Designing a minibinder against a DUF503 protein

The target is a DUF503 domain-containing protein from Actinomycetota, and the sequence shown may be just one domain of it.

Target: MFIGVARYEIFIPASGSLKDKRQVLRAISSAVRNKFNVAIAEVDYQDLWQRAAFGVSCVAESGGHCRRVLQEVEKAIARSSLDGAEIVGRSIEVLSFEDLEP

Starting binder, 94 residues: MIEKLKKVLKEMAENGGPASPYDDPEYLEKILKILIEAAKKLAEGSPEAREMVAKVVEKASKTKDLEGKNEILDELLIKIVFLLIDARKKAKSQ

Backbone model:
Amino acid sequence: MFIGVARYEIFIPASGSLKDKRQVLRAISSAVRNKFNVAIAEVDYQDLWQRAAFGVSCVAESGGHCRRVLQEVEKAIARSSLDGAEIVGRSIEVLSFEDLEP
Amino acid sequence: MIEKLKKVLKEMAENGGPASPYDDPEYLEKILKILIEAAKKLAEGSPEAREMVAKVVEKASKTKDLEGKNEILDELLIKIVFLLIDARKKAKSQ
Repeated sequence: MFIGVARYEIFIPASGSLKDKRQVLRAISSAVRNKFNVAIAEVDYQDLWQRAAFGVSCVAESGGHCRRVLQEVEKAIARSSLDGAEIVGRSIEVLSFEDLEP
Repeated sequence: MIEKLKKVLKEMAENGGPASPYDDPEYLEKILKILIEAAKKLAEGSPEAREMVAKVVEKASKTKDLEGKNEILDELLIKIVFLLIDARKKAKSQ
């Protein structure tokens, strides 16, 4: 069993408030949650009006499956982001459950 | 702490993933407690991580509704996984 986690940095050029940003992020997270069995939340830049970092996590039987799911999530975020947001950074990491032990 | 965390992660995987929100407020609070303890322990070595965890914990204490608590659960889970990755990378580089 494996855990995949991704960080997607997002720029929202037209956002003029935290409220504006939250509307955009809510639309993105809703679309992702409706299509994928993943955890998604804002994980950094909470005080910035025009920037956000989404964290996304999934669990699967293989590391390859985790990466495939996270790559499809990235595509879904990119589609939702066409309404006012742009992905400006990404990272993907995968761990086995054995790697969770010290 | 690691045993409890692994049980939570395995349960989420078996229930179709973390997108399935908990609908039992008492069980959700139990899970949040486990995740908070794990996050605090993993953050002990970094002032930045401790501040990050403290902010999430404060948000959790102020959030009363079930939907909001499930969102905090997702945020906390993701941050714990990043903390585990960072700890593993540091152990390997030393």

The site is a sheet face carrying Ile3, Val5, Ala39, Ala41, Gly55 and Leu95. Around it lie charged residues, including Arg26, Arg33, Glu93 and Asp99, and a helical segment bearing Phe97 and Leu100. The binder lays its fourth helix across this surface, with further contacts from its first helix and the following loop. All structures here are computed, and every outcome is a prediction drawn from a modeled interface, not a measurement. Each trial changes binder residues in the running best.

1. Lys6 to Asp and Ala19 to Phe. Lys6, in the first helix, packs against the target's Leu100 and forms a salt bridge with Glu101, while Ala19, in the loop, grazes Val38. The pair ranks about level with the start, which remains the running best. Asp6 puts like charge near Glu101, and Phe19 only brushes target Asn37. The lost salt bridge seems to matter little.

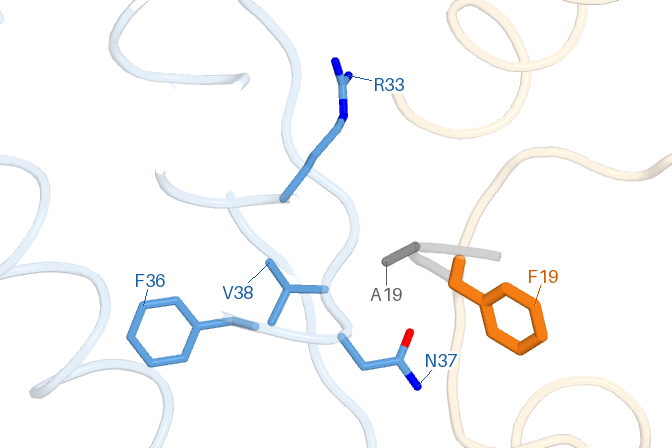
Ala19 to Phe near Arg33, Phe36, Asn37 and Val38, with the old side chain gray, the new one orange and target residues blue. Dashes in these pictures mark polar contacts in a single prediction; the text goes by what most predictions agree on, which may be fewer bonds.

2. Lys79 to Arg. This fourth-helix lysine rests on the target's Val43. The change is favored by the calculation and enters the running best. Arginine keeps that contact, and binder Ile2 picks up target Pro102. The broad guanidinium group may suit the strand better than a single amine, though the contacts at position 79 show no clear cause.

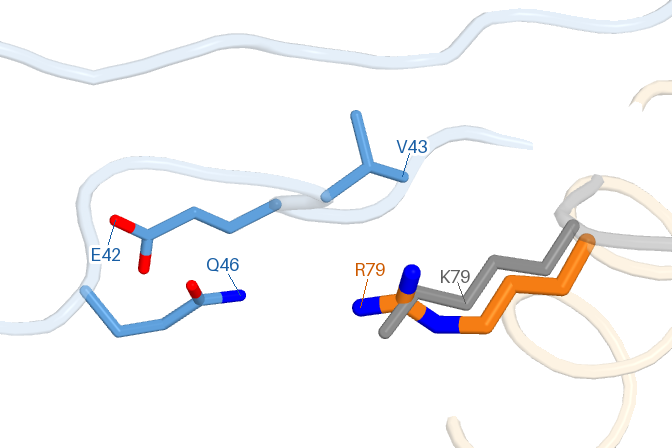
Lys79 to Arg, with the target's Glu42, Val43 and Gln46.

3. Glu71 to Ser and Glu75 to Ile. Early in the fourth helix, Glu71 pairs with the target's Arg26 and Glu75 lies against Ala41. The variant scores far below the running best and is dropped. The model cannot place the binder reliably, so there are no new contacts to read. Removing both acids from an arginine-bearing edge may be responsible, but their shares cannot be separated.

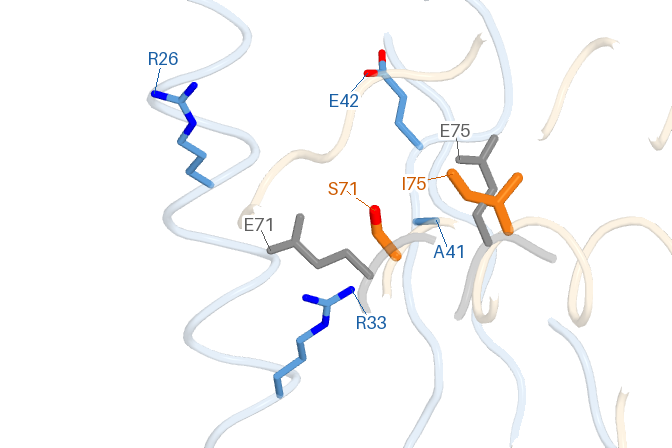
Glu71 to Ser and Glu75 to Ile, with the target's Arg26, Arg33, Ala41 and Glu42.

4. Gly17 to Asn and Ile85 to Val. Gly17, in the loop, skims the target's Asn37, and Ile85, in the fourth helix, packs against Glu93 and Leu95. This design comes out ahead in the prediction, and both changes are kept. Each new residue has the same partners as before, while binder Phe82 gains contact with target Arg7 and Ile2 shifts to Leu100. A shorter branched side chain may let the helix settle, but Asn17 could also contribute.

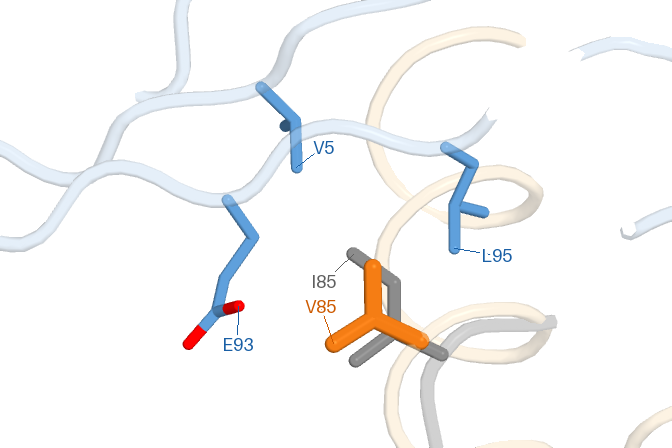
Ile85 to Val, with the target's Val5, Glu93 and Leu95.

5. Phe82 to His and Val85 to Ala. A helical turn apart, Phe82 covers the target's Val5 and Arg7, and Val85 meets Glu93 and Leu95. The calculation strongly disfavors the pair, and it is discarded. His82 retains only Val5, and Ala85 only Leu95. The smaller side chains, one also more polar, probably leave this part of the sheet poorly covered.

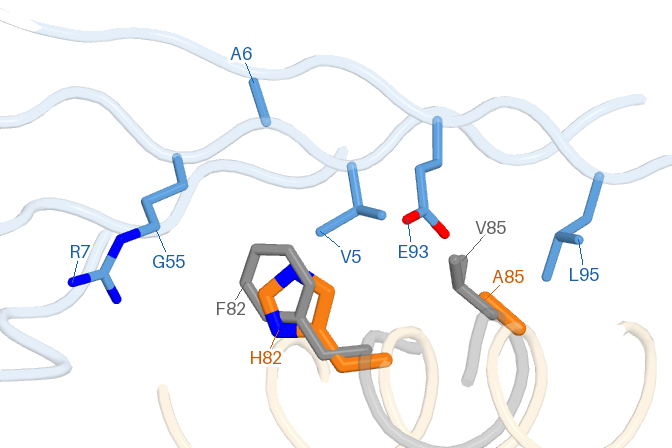
Phe82 to His and Val85 to Ala, with the target's Val5, Ala6, Arg7, Gly55, Glu93 and Leu95.

6. Lys30 to Glu and Ala43 to Ser. Both sit in the binder's second helix, without lasting target contact. The ranking is essentially unchanged, and neither is kept. The replacements also stay clear of the target, which likely explains why even a charge reversal is tolerated.

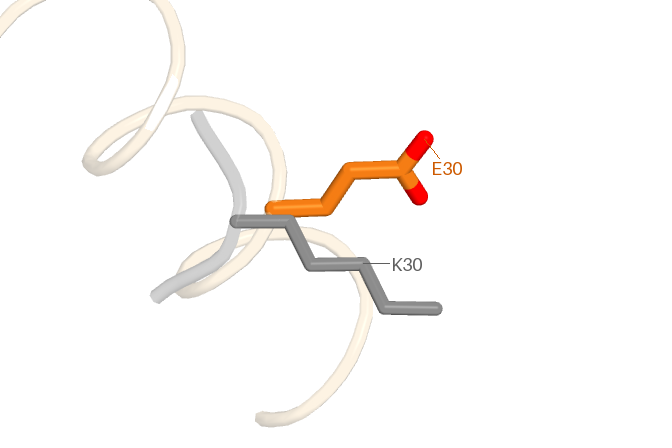
Lys30 to Glu, with no target residue near enough to draw.

7. Glu71 to Asp. The glutamate forms a salt bridge with the target's Arg26. The variant ties in silico, so the running best stands. The shorter acid pairs with target Arg33 instead, suggesting that either arginine can serve.

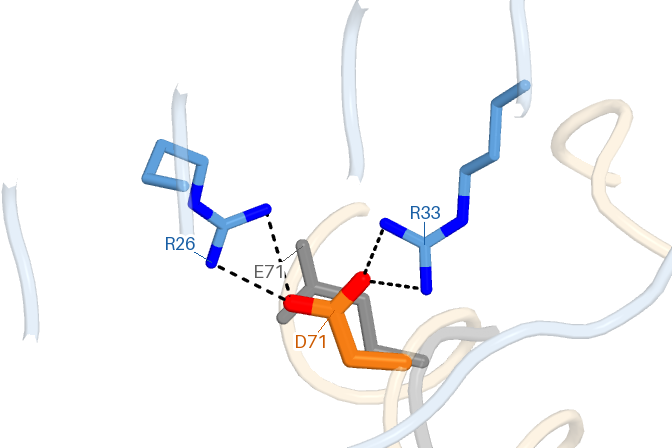
Glu71 to Asp, with the target's Arg26 and Arg33.

8. Leu77 to Ile and Ile78 to Val. Midway along the fourth helix, Leu77 grazes the target's Ala39, and Ile78 lies over Ala39, Ile40, Ala41 and Gly55. The pair outperforms the running best in silico and replaces it. Ile77 now packs on Ala39, and Val78 keeps Ala39 and Gly55. Binder Phe82 also reaches Gly55, and Pro18 gains target Asn34 and Phe36. Compact, branched residues may seat the helix better on this flat patch, although neither change is tested alone.

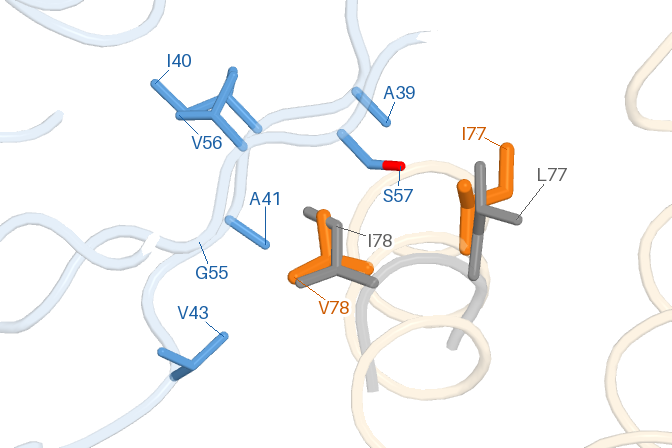
Leu77 to Ile and Ile78 to Val, with target residues including Ala39, Ile40, Ala41 and Gly55.

9. Lys10 to Arg and Arg88 to Lys. Lys10, in the first helix, brushes the target's Met1 and Phe97. Arg88, late in the fourth, packs on Leu95, pairs with Asp99 and hydrogen-bonds to the Val94 backbone. The variant scores about the same and is set aside. Arg10 packs on Phe97, while Lys88 loses the hydrogen bond but keeps the packing and salt bridge. Either long cation seems adequate at 88.

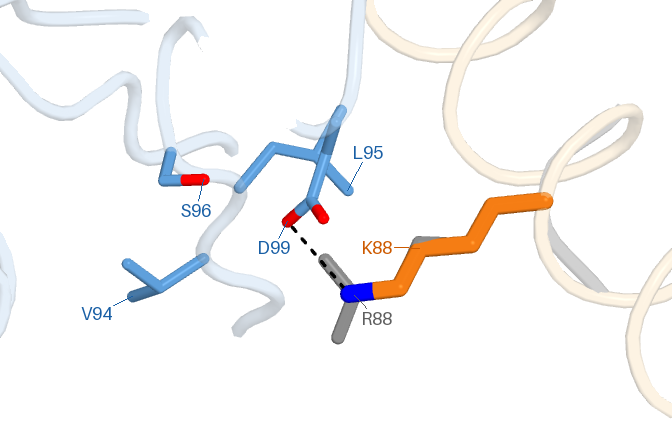
Arg88 to Lys, with the target's Val94, Leu95, Ser96 and Asp99.

10. Phe82 to Pro and Lys89 to Leu. Phe82 spans the target's Val5, Arg7 and Gly55, and Lys89, near the helix end, pairs with Glu93. The result ranks far worse and is not kept. Neither replacement holds a steady contact. Ring packing and salt bridge vanish together, and proline, lacking a backbone NH, may also distort the helix.

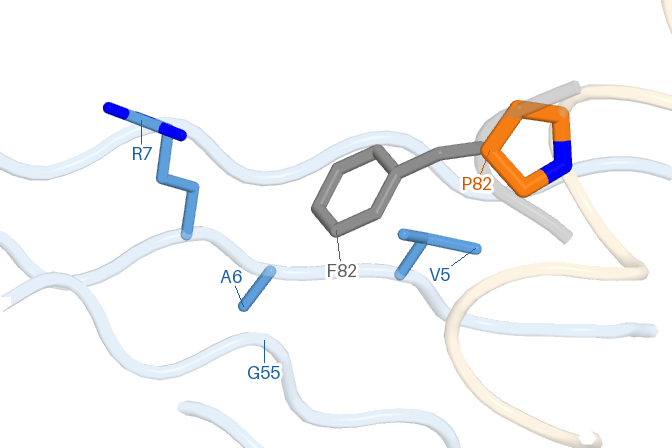
Phe82 to Pro, with the target's Val5, Ala6, Arg7 and Gly55.

11. Ala19 to Ser. This loop alanine now lightly touches the target's Arg33 and Asn34. The prediction hardly moves, and alanine stays. Serine makes the same glancing contacts, though binder Pro18 loses target Asn37. As in trial 1, position 19 looks peripheral.

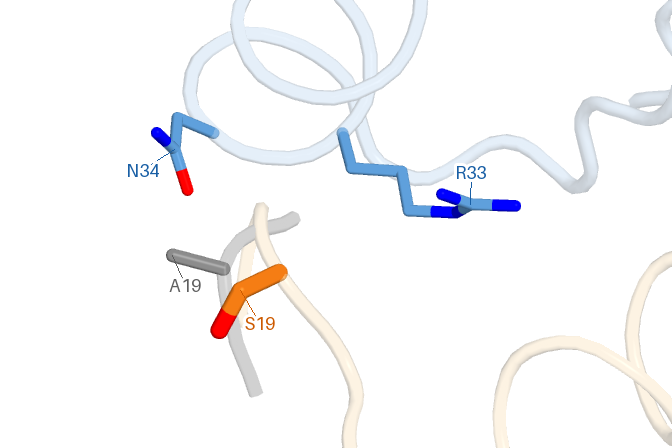
Ala19 to Ser, with the target's Arg33 and Asn34.

12. Ile77 to Lys and Phe82 to Asp. Ile77 rests on the target's Ala39, and Phe82 on Val5, Arg7 and Gly55. This design comes out far behind in the prediction and is dropped. Lys77 keeps Ala39 and adds a backbone hydrogen bond with Ser57, but Asp82 scarcely reaches Val5 and makes no salt bridge with Arg7. Placing two charges against a largely nonpolar surface is probably costly.

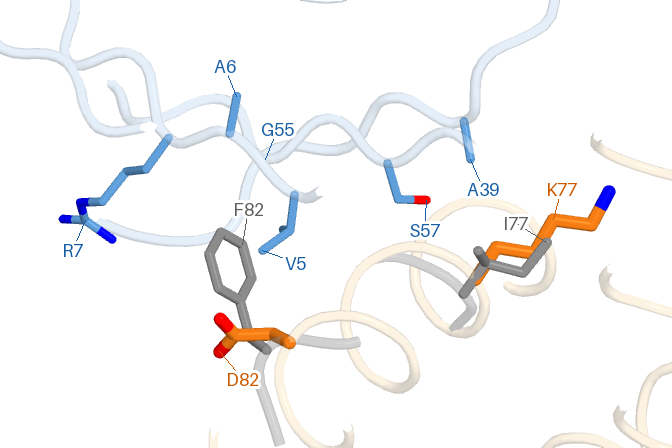
Ile77 to Lys and Phe82 to Asp, with target residues including Val5, Arg7, Ala39 and Ser57.

13. Leu9 to Gln and Glu71 to Gln. Leu9 packs from the first helix onto the target's Ile3, and Glu71 pairs with Arg26. The variant underperforms in silico, leaving the running best in place. Gln9 loses steady contact, Gln71 merely brushes Arg33, and binder Lys6 and Ala13 come off target Leu100 and Val59. Either looser first-helix packing or the missing charge could account for it.

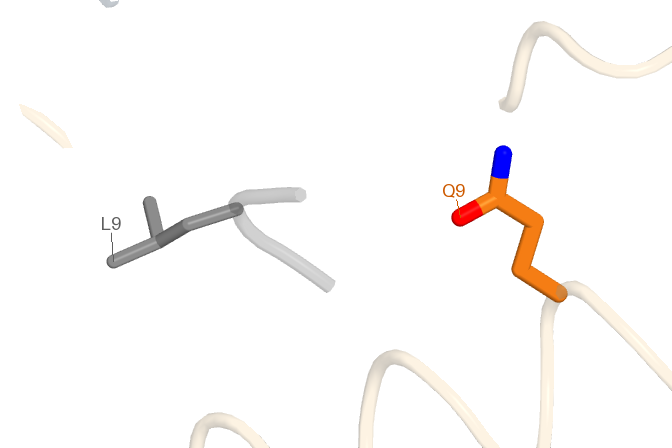
Leu9 to Gln, with the old binder laid onto the new pose and no target residue near enough to draw.

14. Lys10 to Arg and Ser20 to Gln. Lys10 grazes the target's Met1 and Phe97, while Ser20, in the loop, has no regular partner. The calculation shows no real preference, so neither is adopted. Arg10 again packs on Phe97, without apparent benefit, and Gln20 stays unengaged.

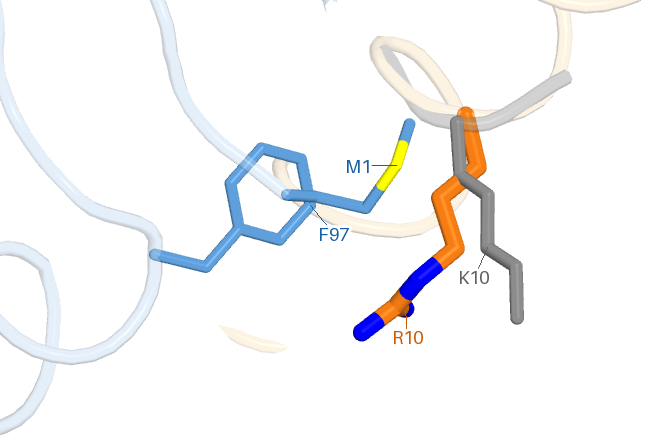
Lys10 to Arg, with the target's Met1 and Phe97.

15. Glu71 to Asp, this time with Ile77 and Val78 in place. Glu71 still pairs with the target's Arg26. The two designs rank alike, and glutamate remains. Aspartate again switches to Arg33, supporting the idea that charge matters more here than length.

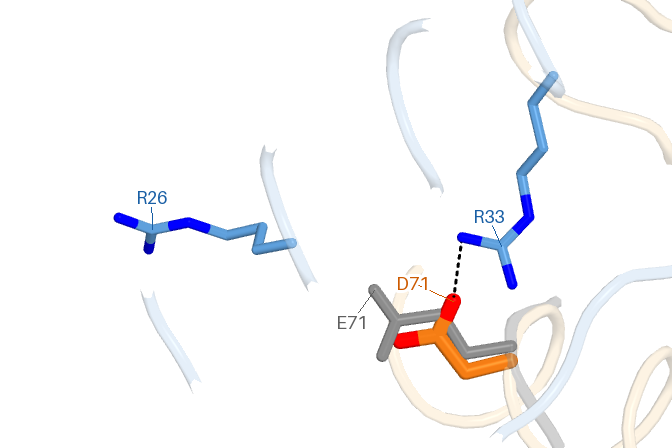
Glu71 to Asp, shown with Arg26 and Arg33 of the target.

16. Val78 to Phe and Val81 to Gln. In the fourth helix, Val78 sits on the target's Ala39 and Gly55, and Val81 on Ile3 and Val5. The pair scores far below the running best and is discarded. Phe78 leaves Ala39 and spreads over Val5, Val43, Gly55 and Val56, while Gln81 gives up Val5 and hydrogen-bonds to Ser57. Despite these new contacts, the bulky ring and polar amide probably spoil a close fit.

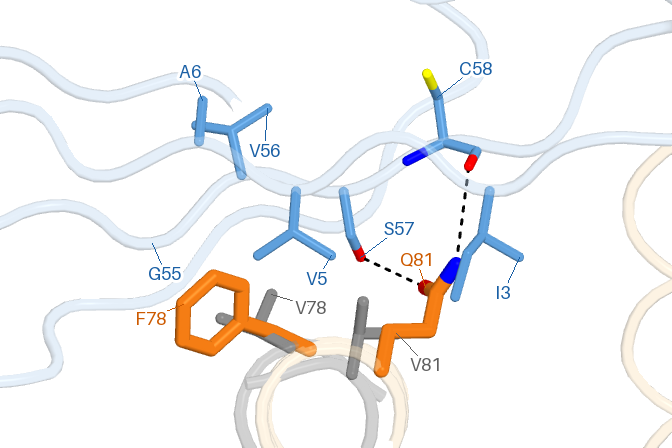
Val78 to Phe and Val81 to Gln, with target residues including Ile3, Val5, Gly55, Val56 and Ser57.

17. Met12 to Leu and Phe82 to Arg. Met12, in the first helix, makes a backbone hydrogen bond with the target's Asn37, and Phe82 covers Val5, Arg7 and Gly55. The changes are disfavored by the calculation and are not kept. Leu12 only skims Asn37, and Arg82 holds Val5 alone. Arginine may be a poor stand-in for the ring, especially near the target's own Arg7, though Leu12 could share the cost.

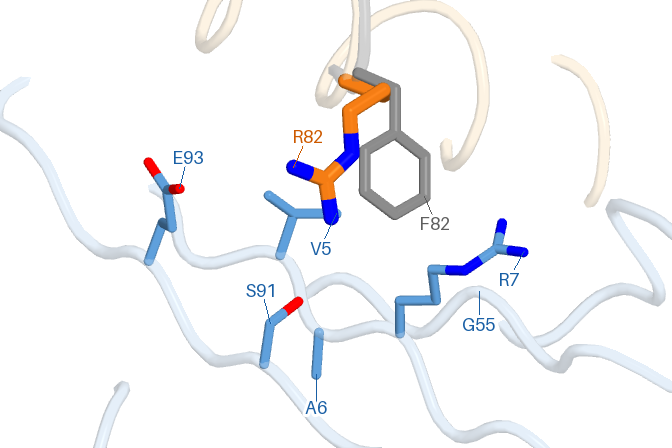
Phe82 to Arg, with target residues including Val5, Arg7, Gly55 and Glu93.

The overall best is the design from trial 8, carrying Gly17 to Asn, Leu77 to Ile, Ile78 to Val, Lys79 to Arg and Ile85 to Val. It ranks far better than the start, with a confidently predicted interface.

Final binder: MIEKLKKVLKEMAENGNPASPYDDPEYLEKILKILIEAAKKLAEGSPEAREMVAKVVEKASKTKDLEGKNEILDELIVRIVFLLVDARKKAKSQ

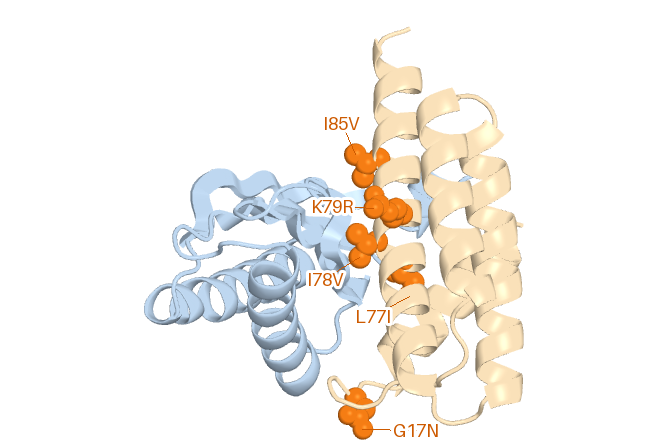
The final complex, with the target pale blue, the binder pale orange and side chains that differ from the start as orange spheres.

Against this target, the predictions favor a helix lying across the sheet on compact, branched nonpolar residues: binder Ile77 and Val78 over target Ala39 and Gly55, Val81 over Ile3 and Val5, and Val85 against Leu95. Position 82 appears to want phenylalanine, covering target Val5, Arg7 and Gly55. Every variant replacing it ranks worse, although each carries a second change.

Around that core, the predictions favor complementary charge: binder acids at 67, 71 and 74 facing target Arg26 and Arg33, and cations at 88 and 89 facing Asp99 and Glu93. Arginine is preferred to lysine at 79, where the final model shows a hydrogen bond to the target's Val43 backbone. Binder Leu9, Ala13 and Pro18 add packing on the flank, while positions 10, 19, 20, 30 and 43 tolerate the changes tried.

The calculation argues against polar or charged residues in the core, proline in the contact helix, a large ring at 78 together with glutamine at 81, and removing the acids at 71 and 75 together.